# Editing a minibinder against a DUF2384 domain-containing protein

The target is a DUF2384 domain-containing protein from a Gammaproteobacteria bacterium.

Target sequence: MVGYQDVLALLGGRAAVGKGVKTVADLDAAVSAGLPRAALDHVVEYAAPPAERAKLRNRVVPRASYQRRRRLSAAHSAATERLARVAAMARWVWEDDQKARQFLWRTHPELGGRRPIDVALTELGAREVEEILARGIHGLPV

Starting binder sequence: SEEERNRRKFEKALEKVRKAVRKGKKPSEEEIQELLRAYKKEFGFDSMRDLLAFFALLKEVMRQ

Predicted complex (target, then binder):
């Protein structure tokens, strides 16, 4: 369904994250070491309309931390990657960037009237959205 | 008609997934995507409810 390459693309590709990212383990190591803040900019640019981008970015990484650091902390990098993963899964499901963004920003009864973009900003919420988007595939026999 | 063509494409894509399952194999990502595309045309695809309905169908097929 969604591989590390799809997530990497939304983070700005190897150009932003690192030329050595060739496997899921490489991407995980890059996240643990700290992503460049540009990776967050790329994700936010994909996932949000222009008017919402600064607000979304500040909800992922506090403005002071973003402005002070060229590289994100491990925790902020993990949050950035989770958002990228949710966005990549939406992109895969809808196969249309505009429809994927509409999914992220609309309220859904299945999320108790919440928006996927808001739910995805916490570790547990991102997992909830990811499981919904991938639940049928995860439930497939091996 | 277009409606019959959509139904036949959906049934063909569904049969590909069923065939993989009958052989004890996991359907490929492309087979699942093809089925999802055909599902979208046959039944419409506007909400998370539609996505969950598709996954319920896929889960049912995998149990066969």
């Amino acid at each position: 369904m969604v591989g590390y390459q799809d997530v990497l693309a939304l983070l700005g590709g190897r150009a932003a994250v690192g030329k050595g990212v060739k496997t899921v383990a490489d991407l995980d190591a890059a996240v643990s070491a700290g992503l460049p803040r540009a990776a967050l900019d790329h994700v936010v640019e994909y996932a949000a309309p222009p008017a919402e981008r600064a607000k979304l970015r500040n909800r992922v990484v506090p403005r002071a931390s973003y402005q002070r650091r060229r590289r994100l902390s491990a925790a902020h990098s993990a949050a950035t990657e989770r958002l990228a993963r949710v966005a990549a899964m939406a992109r895969w499901v809808w196969e249309d960037d505009q429809k994927a963004r509409q999914f992220l920003w609309r309220t859904h009864p299945e999320l108790g009237g919440r928006r996927p973009i808001d739910v995805a900003l916490t570790e547990l919420g991102a997992r909830e959205v990811e499981e919904i988007l991938a639940r049928g595939i995860h439930g497939l026999p091996v | 008609s277009e409606e019959e063509r959509n139904r036949r494409k959906f049934e063909k894509a569904l049969e590909k997934v069923r065939k993989a399952v009958r052989k004890g194999k996991k359907p490929s990502e492309e087979e699942i995507q093809e089925l999802l595309r055909a599902y979208k045309k046959e039944f419409g695809f506007d909400s998370m409810r539609d996505l969950l309905a598709f996954f319920a169908l896929l889960k049912e097929v995998m149990r066969q």

All structures and binding changes here are computed predictions, with nothing measured at the bench.

## Mutant 1: I32T+L52Y+F55Y

If we introduce I32T+L52Y+F55Y, the prediction is looser binding. The edits put a small polar residue in binder helix 2 and two tyrosines in helix 3. Neither the starting binder nor this mutant can be placed reliably on the target, so contacts cannot explain the drop. The starting binder remains the template, the best design so far and the one that receives the next edit.

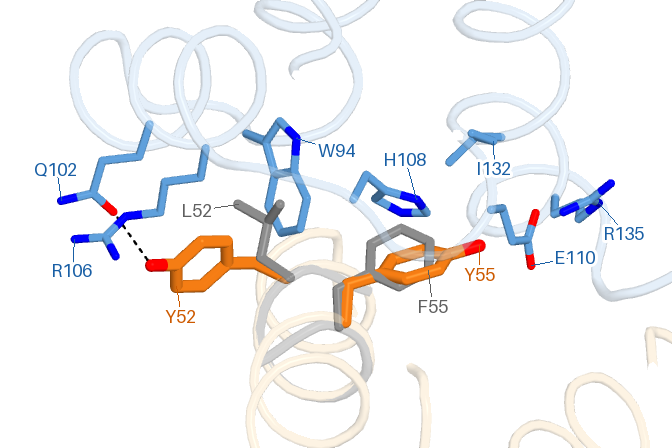
Binder edits F55Y and L52Y near target H108, E110, I132 and R135, with the old binder laid onto the new pose, old side chains in gray, new ones in orange and target residues in blue. Dashes in these pictures mark polar contacts in a single prediction; the discussion ignores those that don't recur across predictions.

## Mutant 2: M48L

With M48L, the predicted affinity of the binder for the target rises. A well-defined complex emerges, in which L48, on binder helix 3, nestles against target F103, H108, E110 and I132. Leucine is hydrophobic like methionine but branched and less flexible, which may suit this partly aromatic patch. This mutant becomes the template.

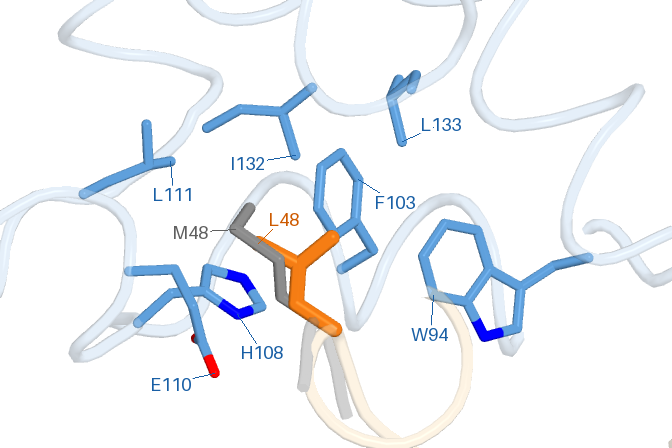
Binder edit M48L among target F103, H108, E110 and I132.

## Mutant 3: L52M

If the binder takes on L52M, its engagement with the target is expected to be impaired. L52, on binder helix 3, only grazes target E110, yet methionine leaves the binder's placement uncertain. So faint a contact does not explain the loss. The template keeps L52.

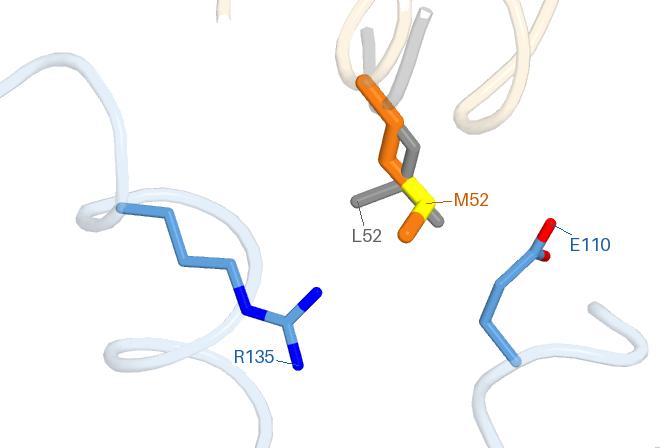
Binder edit L52M beside target E110 and R135.

## Mutant 4: K26L+F45Y+D46Y

K26L+F45Y+D46Y is worth a look, because it greatly impairs modelled binding. All three edits lie in binder loops. In the template, K26 touches target V142, F45 rests on target V93 and W94, and D46 forms a salt bridge with target K99 and a backbone hydrogen bond to target R106. The mutant has no dependable docking position. Losing the charge pair could contribute, but the edits are not separated here, and none is kept.

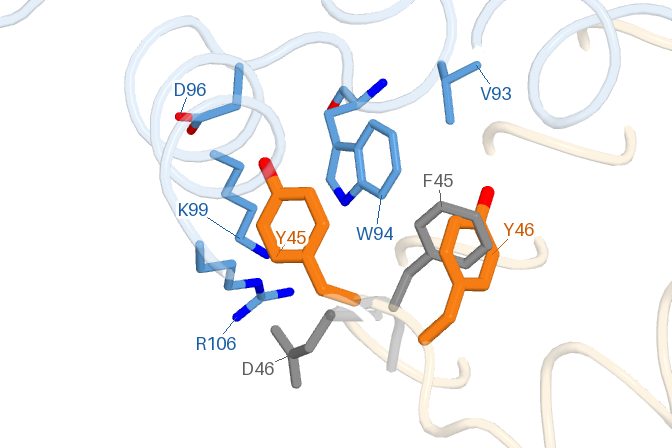
Binder edits F45Y and D46Y, laid onto the template's pose, near target V93, W94, K99 and R106.

## Mutant 5: F45Y

Our model suggests that F45Y alone severely hinders recognition of the target. Phenylalanine in this binder loop lies against target V93 and W94, whereas tyrosine leaves the complex undefined. The added hydroxyl may be crowded, or buried without a hydrogen-bond partner. This edit could account for the previous loss, although that does not clear K26L or D46Y. F45 stays.

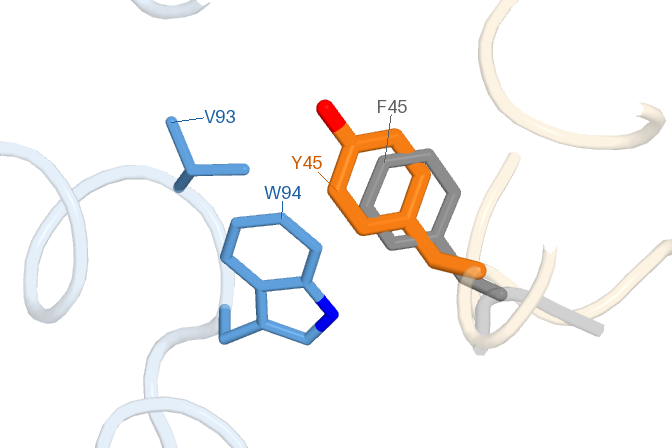
Binder edit F45Y, laid onto the template's pose, beside target V93 and W94.

## Mutant 6: L52K

If we introduce L52K, we see looser binding in the model. Lysine on binder helix 3 makes fuller contact with target E110 than leucine does, and binder L36 gains contact with target W92. No salt bridge to the glutamate appears, however, so the new charge may not repay the cost of shedding water. Since uncharged methionine also loses here, leucine's shape may matter too. The template is unchanged.

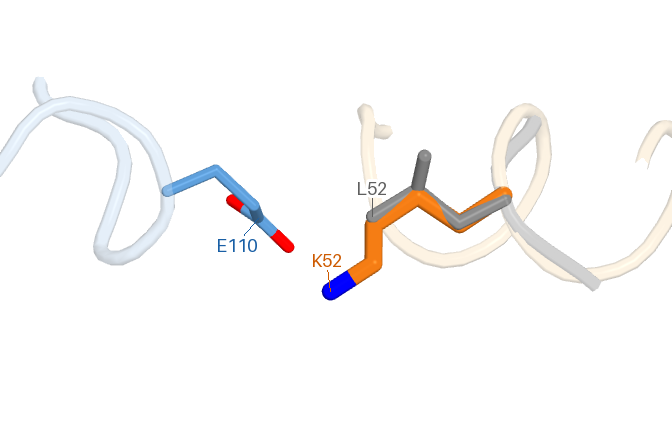
Binder edit L52K beside target E110.

## Mutant 7: D46Q

With D46Q, computed affinity falls. Aspartate in the binder loop pairs with target K99, while the glutamine mutant has no trustworthy placement. Glutamine is longer and neutral, so it cannot keep that salt bridge. A need for negative charge would fit both this result and the mutant containing D46Y. The template retains D46.

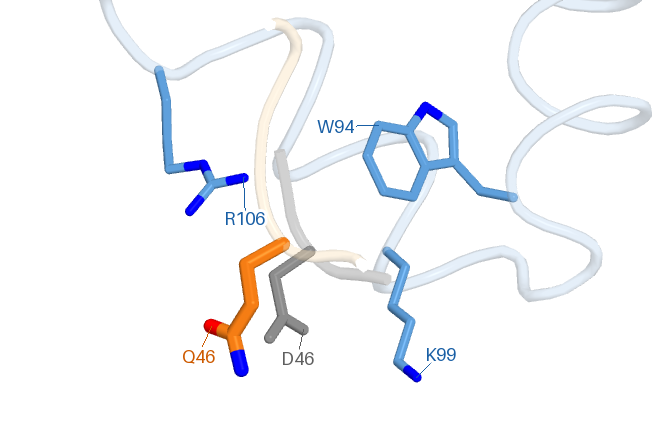
Binder edit D46Q near target W94, K99 and R106.

## Mutant 8: F55L

If the binder takes on F55L, its engagement is predicted to be badly impaired. F55, on binder helix 3, covers target G136 and I137, and with leucine the binder no longer docks convincingly. Glycine leaves the target backbone exposed, and a branched side chain may fit it less well than a flat ring. Hydrophobicity alone seems insufficient. The edit is dropped.

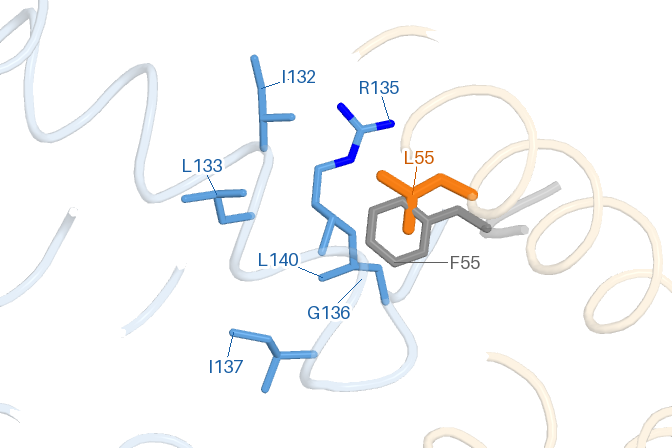
Binder edit F55L near target R135, G136 and I137.

## Mutant 9: E29D+Q33K+F55S

E29D+Q33K+F55S is worth a look, because it greatly improves modelled binding. On binder helix 2, E29 simply touches target M1, whereas D29 hydrogen-bonds to its backbone. K33 keeps glutamine's contact with target W92 and adds a salt bridge to target E95. On helix 3, S55 gives up the ring's contact with target I137, stays against G136 and hydrogen-bonds to the backbone of target R135.

Elsewhere, binder L51 reaches target G136 and binder L58 reaches target I137 and H138, while binder K26 and M62 let go of target V142 and L140, respectively. Serine may let the helix settle closer while supplying a hydrogen bond that leucine cannot, but no single edit can be credited. All three enter the template.

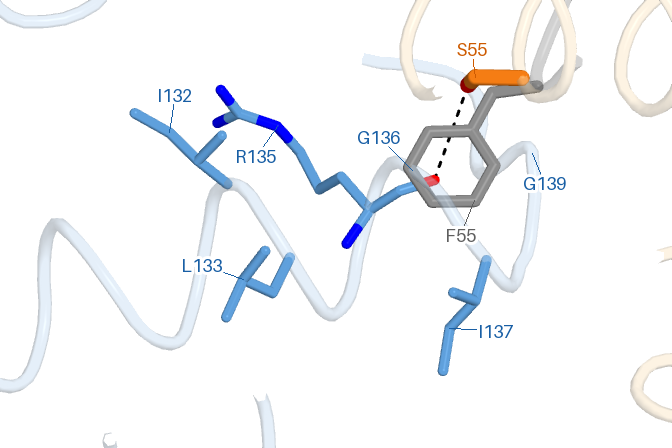
Binder edit F55S near target R135, G136, I137 and G139.

## Mutant 10: L36V

Our model suggests that L36V strongly hinders recognition of the target. L36, on binder helix 2, sits against target V93, and valine makes the whole arrangement uncertain. Valine is shorter and branches next to the backbone, so it may both miss that contact and support the helix less well. L36 stays.

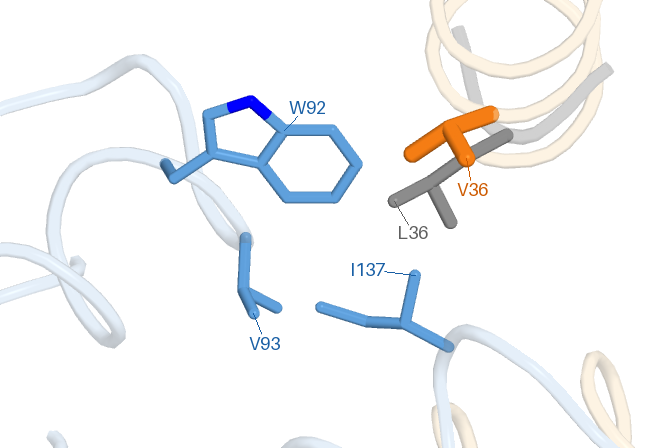
Binder edit L36V near target W92, V93 and I137.

## Mutant 11: L36I+R37M+K40T

If we introduce L36I+R37M+K40T, the prediction is much looser binding. In the template, R37 and K40 on binder helix 2 both form salt bridges with target E95, and K40 also hydrogen-bonds to the backbone of target V93 and W94. M37 still touches the glutamate but has no charge, and T40 merely brushes target K99. Binder position 36 switches from target V93 to I137, which binder L58 no longer contacts.

Dismantling the polar network is a plausible cause, though isoleucine shares valine's branching and may also contribute. The template is unchanged.

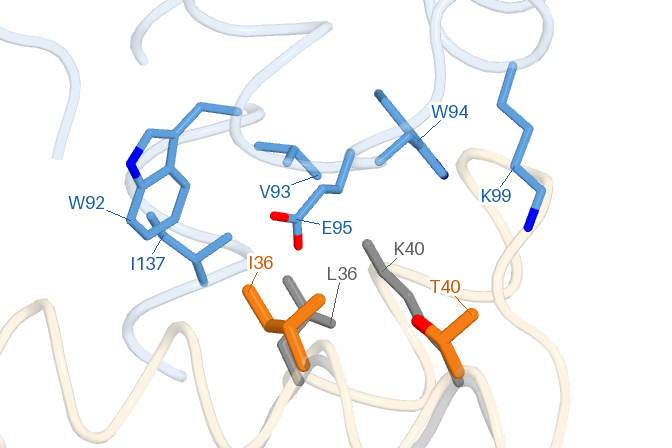
Binder edits L36I and K40T near target V93, W94, E95, K99 and I137.

## Mutant 12: F54Y

With F54Y, predicted affinity falls steeply. F54, on binder helix 3, leans on target I137, and the tyrosine mutant cannot be positioned with confidence. As at binder position 45, an added hydroxyl seems poorly suited to a nonpolar contact. The template keeps F54.

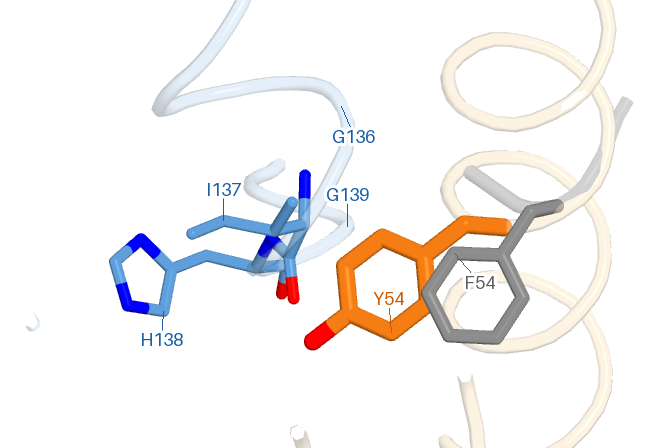
Binder edit F54Y, laid onto the template's pose, near target G136, I137 and H138.

## Mutant 13: L58M

If the binder takes on L58M, its engagement is expected to be enhanced. Leucine on binder helix 3 touches target I137, H138 and G139, while methionine keeps only H138. Binder L51 trades target V93 for I137, and binder S55 loses its hydrogen bond to target R135. A flexible side chain may let the helix reseat, but the contacts do not clearly explain the gain. This mutant becomes the template.

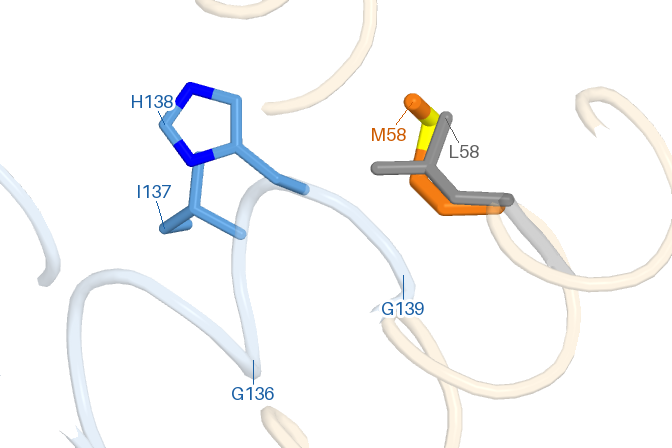
Binder edit L58M near target I137, H138 and G139.

## Mutant 14: S47D

S47D is worth a look, because it improves computed binding. Serine in this binder loop skims target W94, and aspartate makes similarly light contact with target W94 and Q102, too little to explain the result. Aspartate may stabilize the start of binder helix 3 or complement the positive charge of target K99 and R106, though both ideas are conjecture. D47 joins the template.

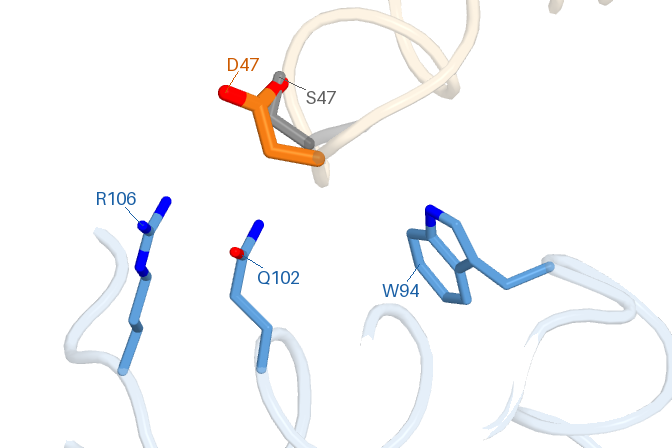
Binder edit S47D near target W94, Q102 and R106.

## Mutant 15: F54N

Our model suggests that F54N severely hinders recognition of the target. A small amide replaces the ring on binder helix 3 that meets target I137, and no reliable complex remains. Together with F54Y, this suggests that the position needs a large, fully nonpolar side chain. The edit is dropped.

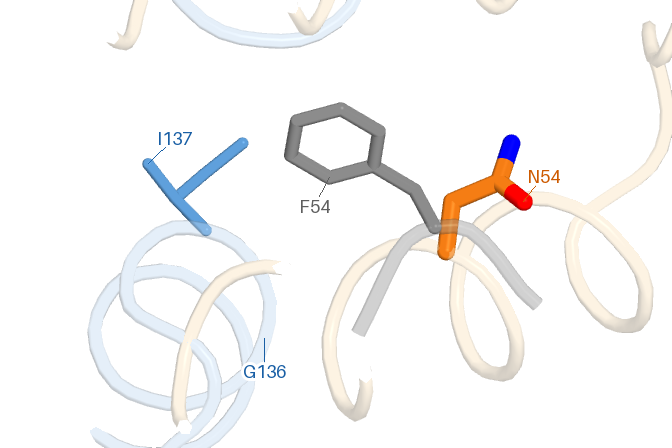
Binder edit F54N, laid onto the template's pose, beside target G136 and I137.

## Mutant 16: K33L+L48F+M58L

If we introduce K33L+L48F+M58L, we see much looser binding in the model. L33, on binder helix 2, still touches target W92 but loses lysine's hydrogen bond to that residue's backbone and its salt bridge with target E95. On helix 3, F48 adds target W94 and I132 to leucine's contacts, and L58 touches target G139 as well as H138.

Binder D46, D47 and L51 gain contacts, but binder D29 loses its hydrogen bonds to target M1 and H138, and binder L36 leaves target V93. Extra packing apparently fails to offset the lost polar bonds. M58L also undoes an earlier gain, so the blame may be shared. None of these edits is kept.

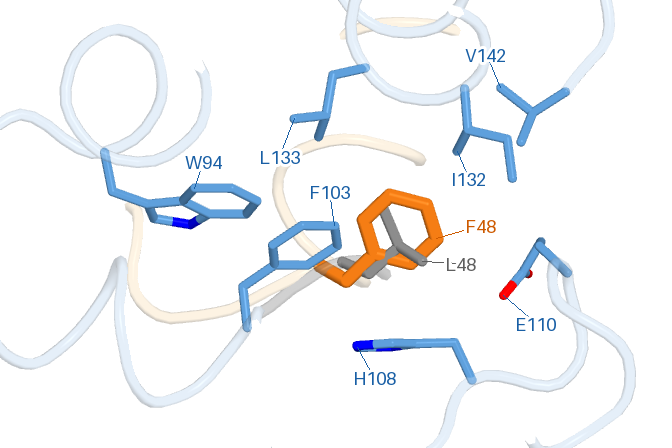
Binder edit L48F among target W94, F103, H108, E110 and I132.

## The final design and what the target wants

The best design is mutant 14, which carries E29D+Q33K+S47D+M48L+F55S+L58M and is predicted to bind far better than the starting binder.

Final binder sequence: SEEERNRRKFEKALEKVRKAVRKGKKPSDEEIKELLRAYKKEFGFDDLRDLLAFSALMKEVMRQ

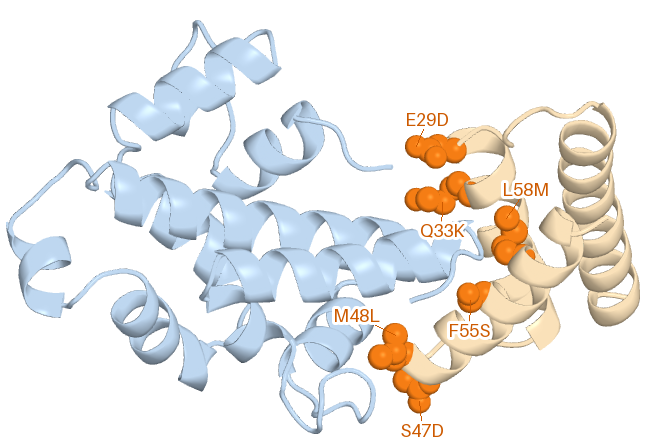
The whole final complex, with the target in pale blue, the binder in pale orange and side chains that differ from the start as orange spheres.

The predictions favor a nonpolar core: binder L36 against target V93, F45 against target V93 and W94, L48 by target F103 and H108, and L51 and F54 against target I137. Shape appears to matter, with leucine preferred at binder positions 36, 48 and 52, phenylalanine at 45 and 54, and methionine at 58.

Around that core, they favor matched charges and hydrogen bonds to the target backbone. Long, positive side chains at binder positions 33, 37 and 40 surround target E95, binder D46 pairs with target K99, and aspartate is also preferred at binder position 47. The short polar binder residues D29 and S55 bond to the backbone of target M1 and G136, respectively, although their benefit is seen only together with K33.

The predictions argue against tyrosine at binder position 45, polar groups at 54, valine at 36, leucine at 55, and removing the charges that face target E95 and K99. Additional contacts alone do not ensure better predicted binding.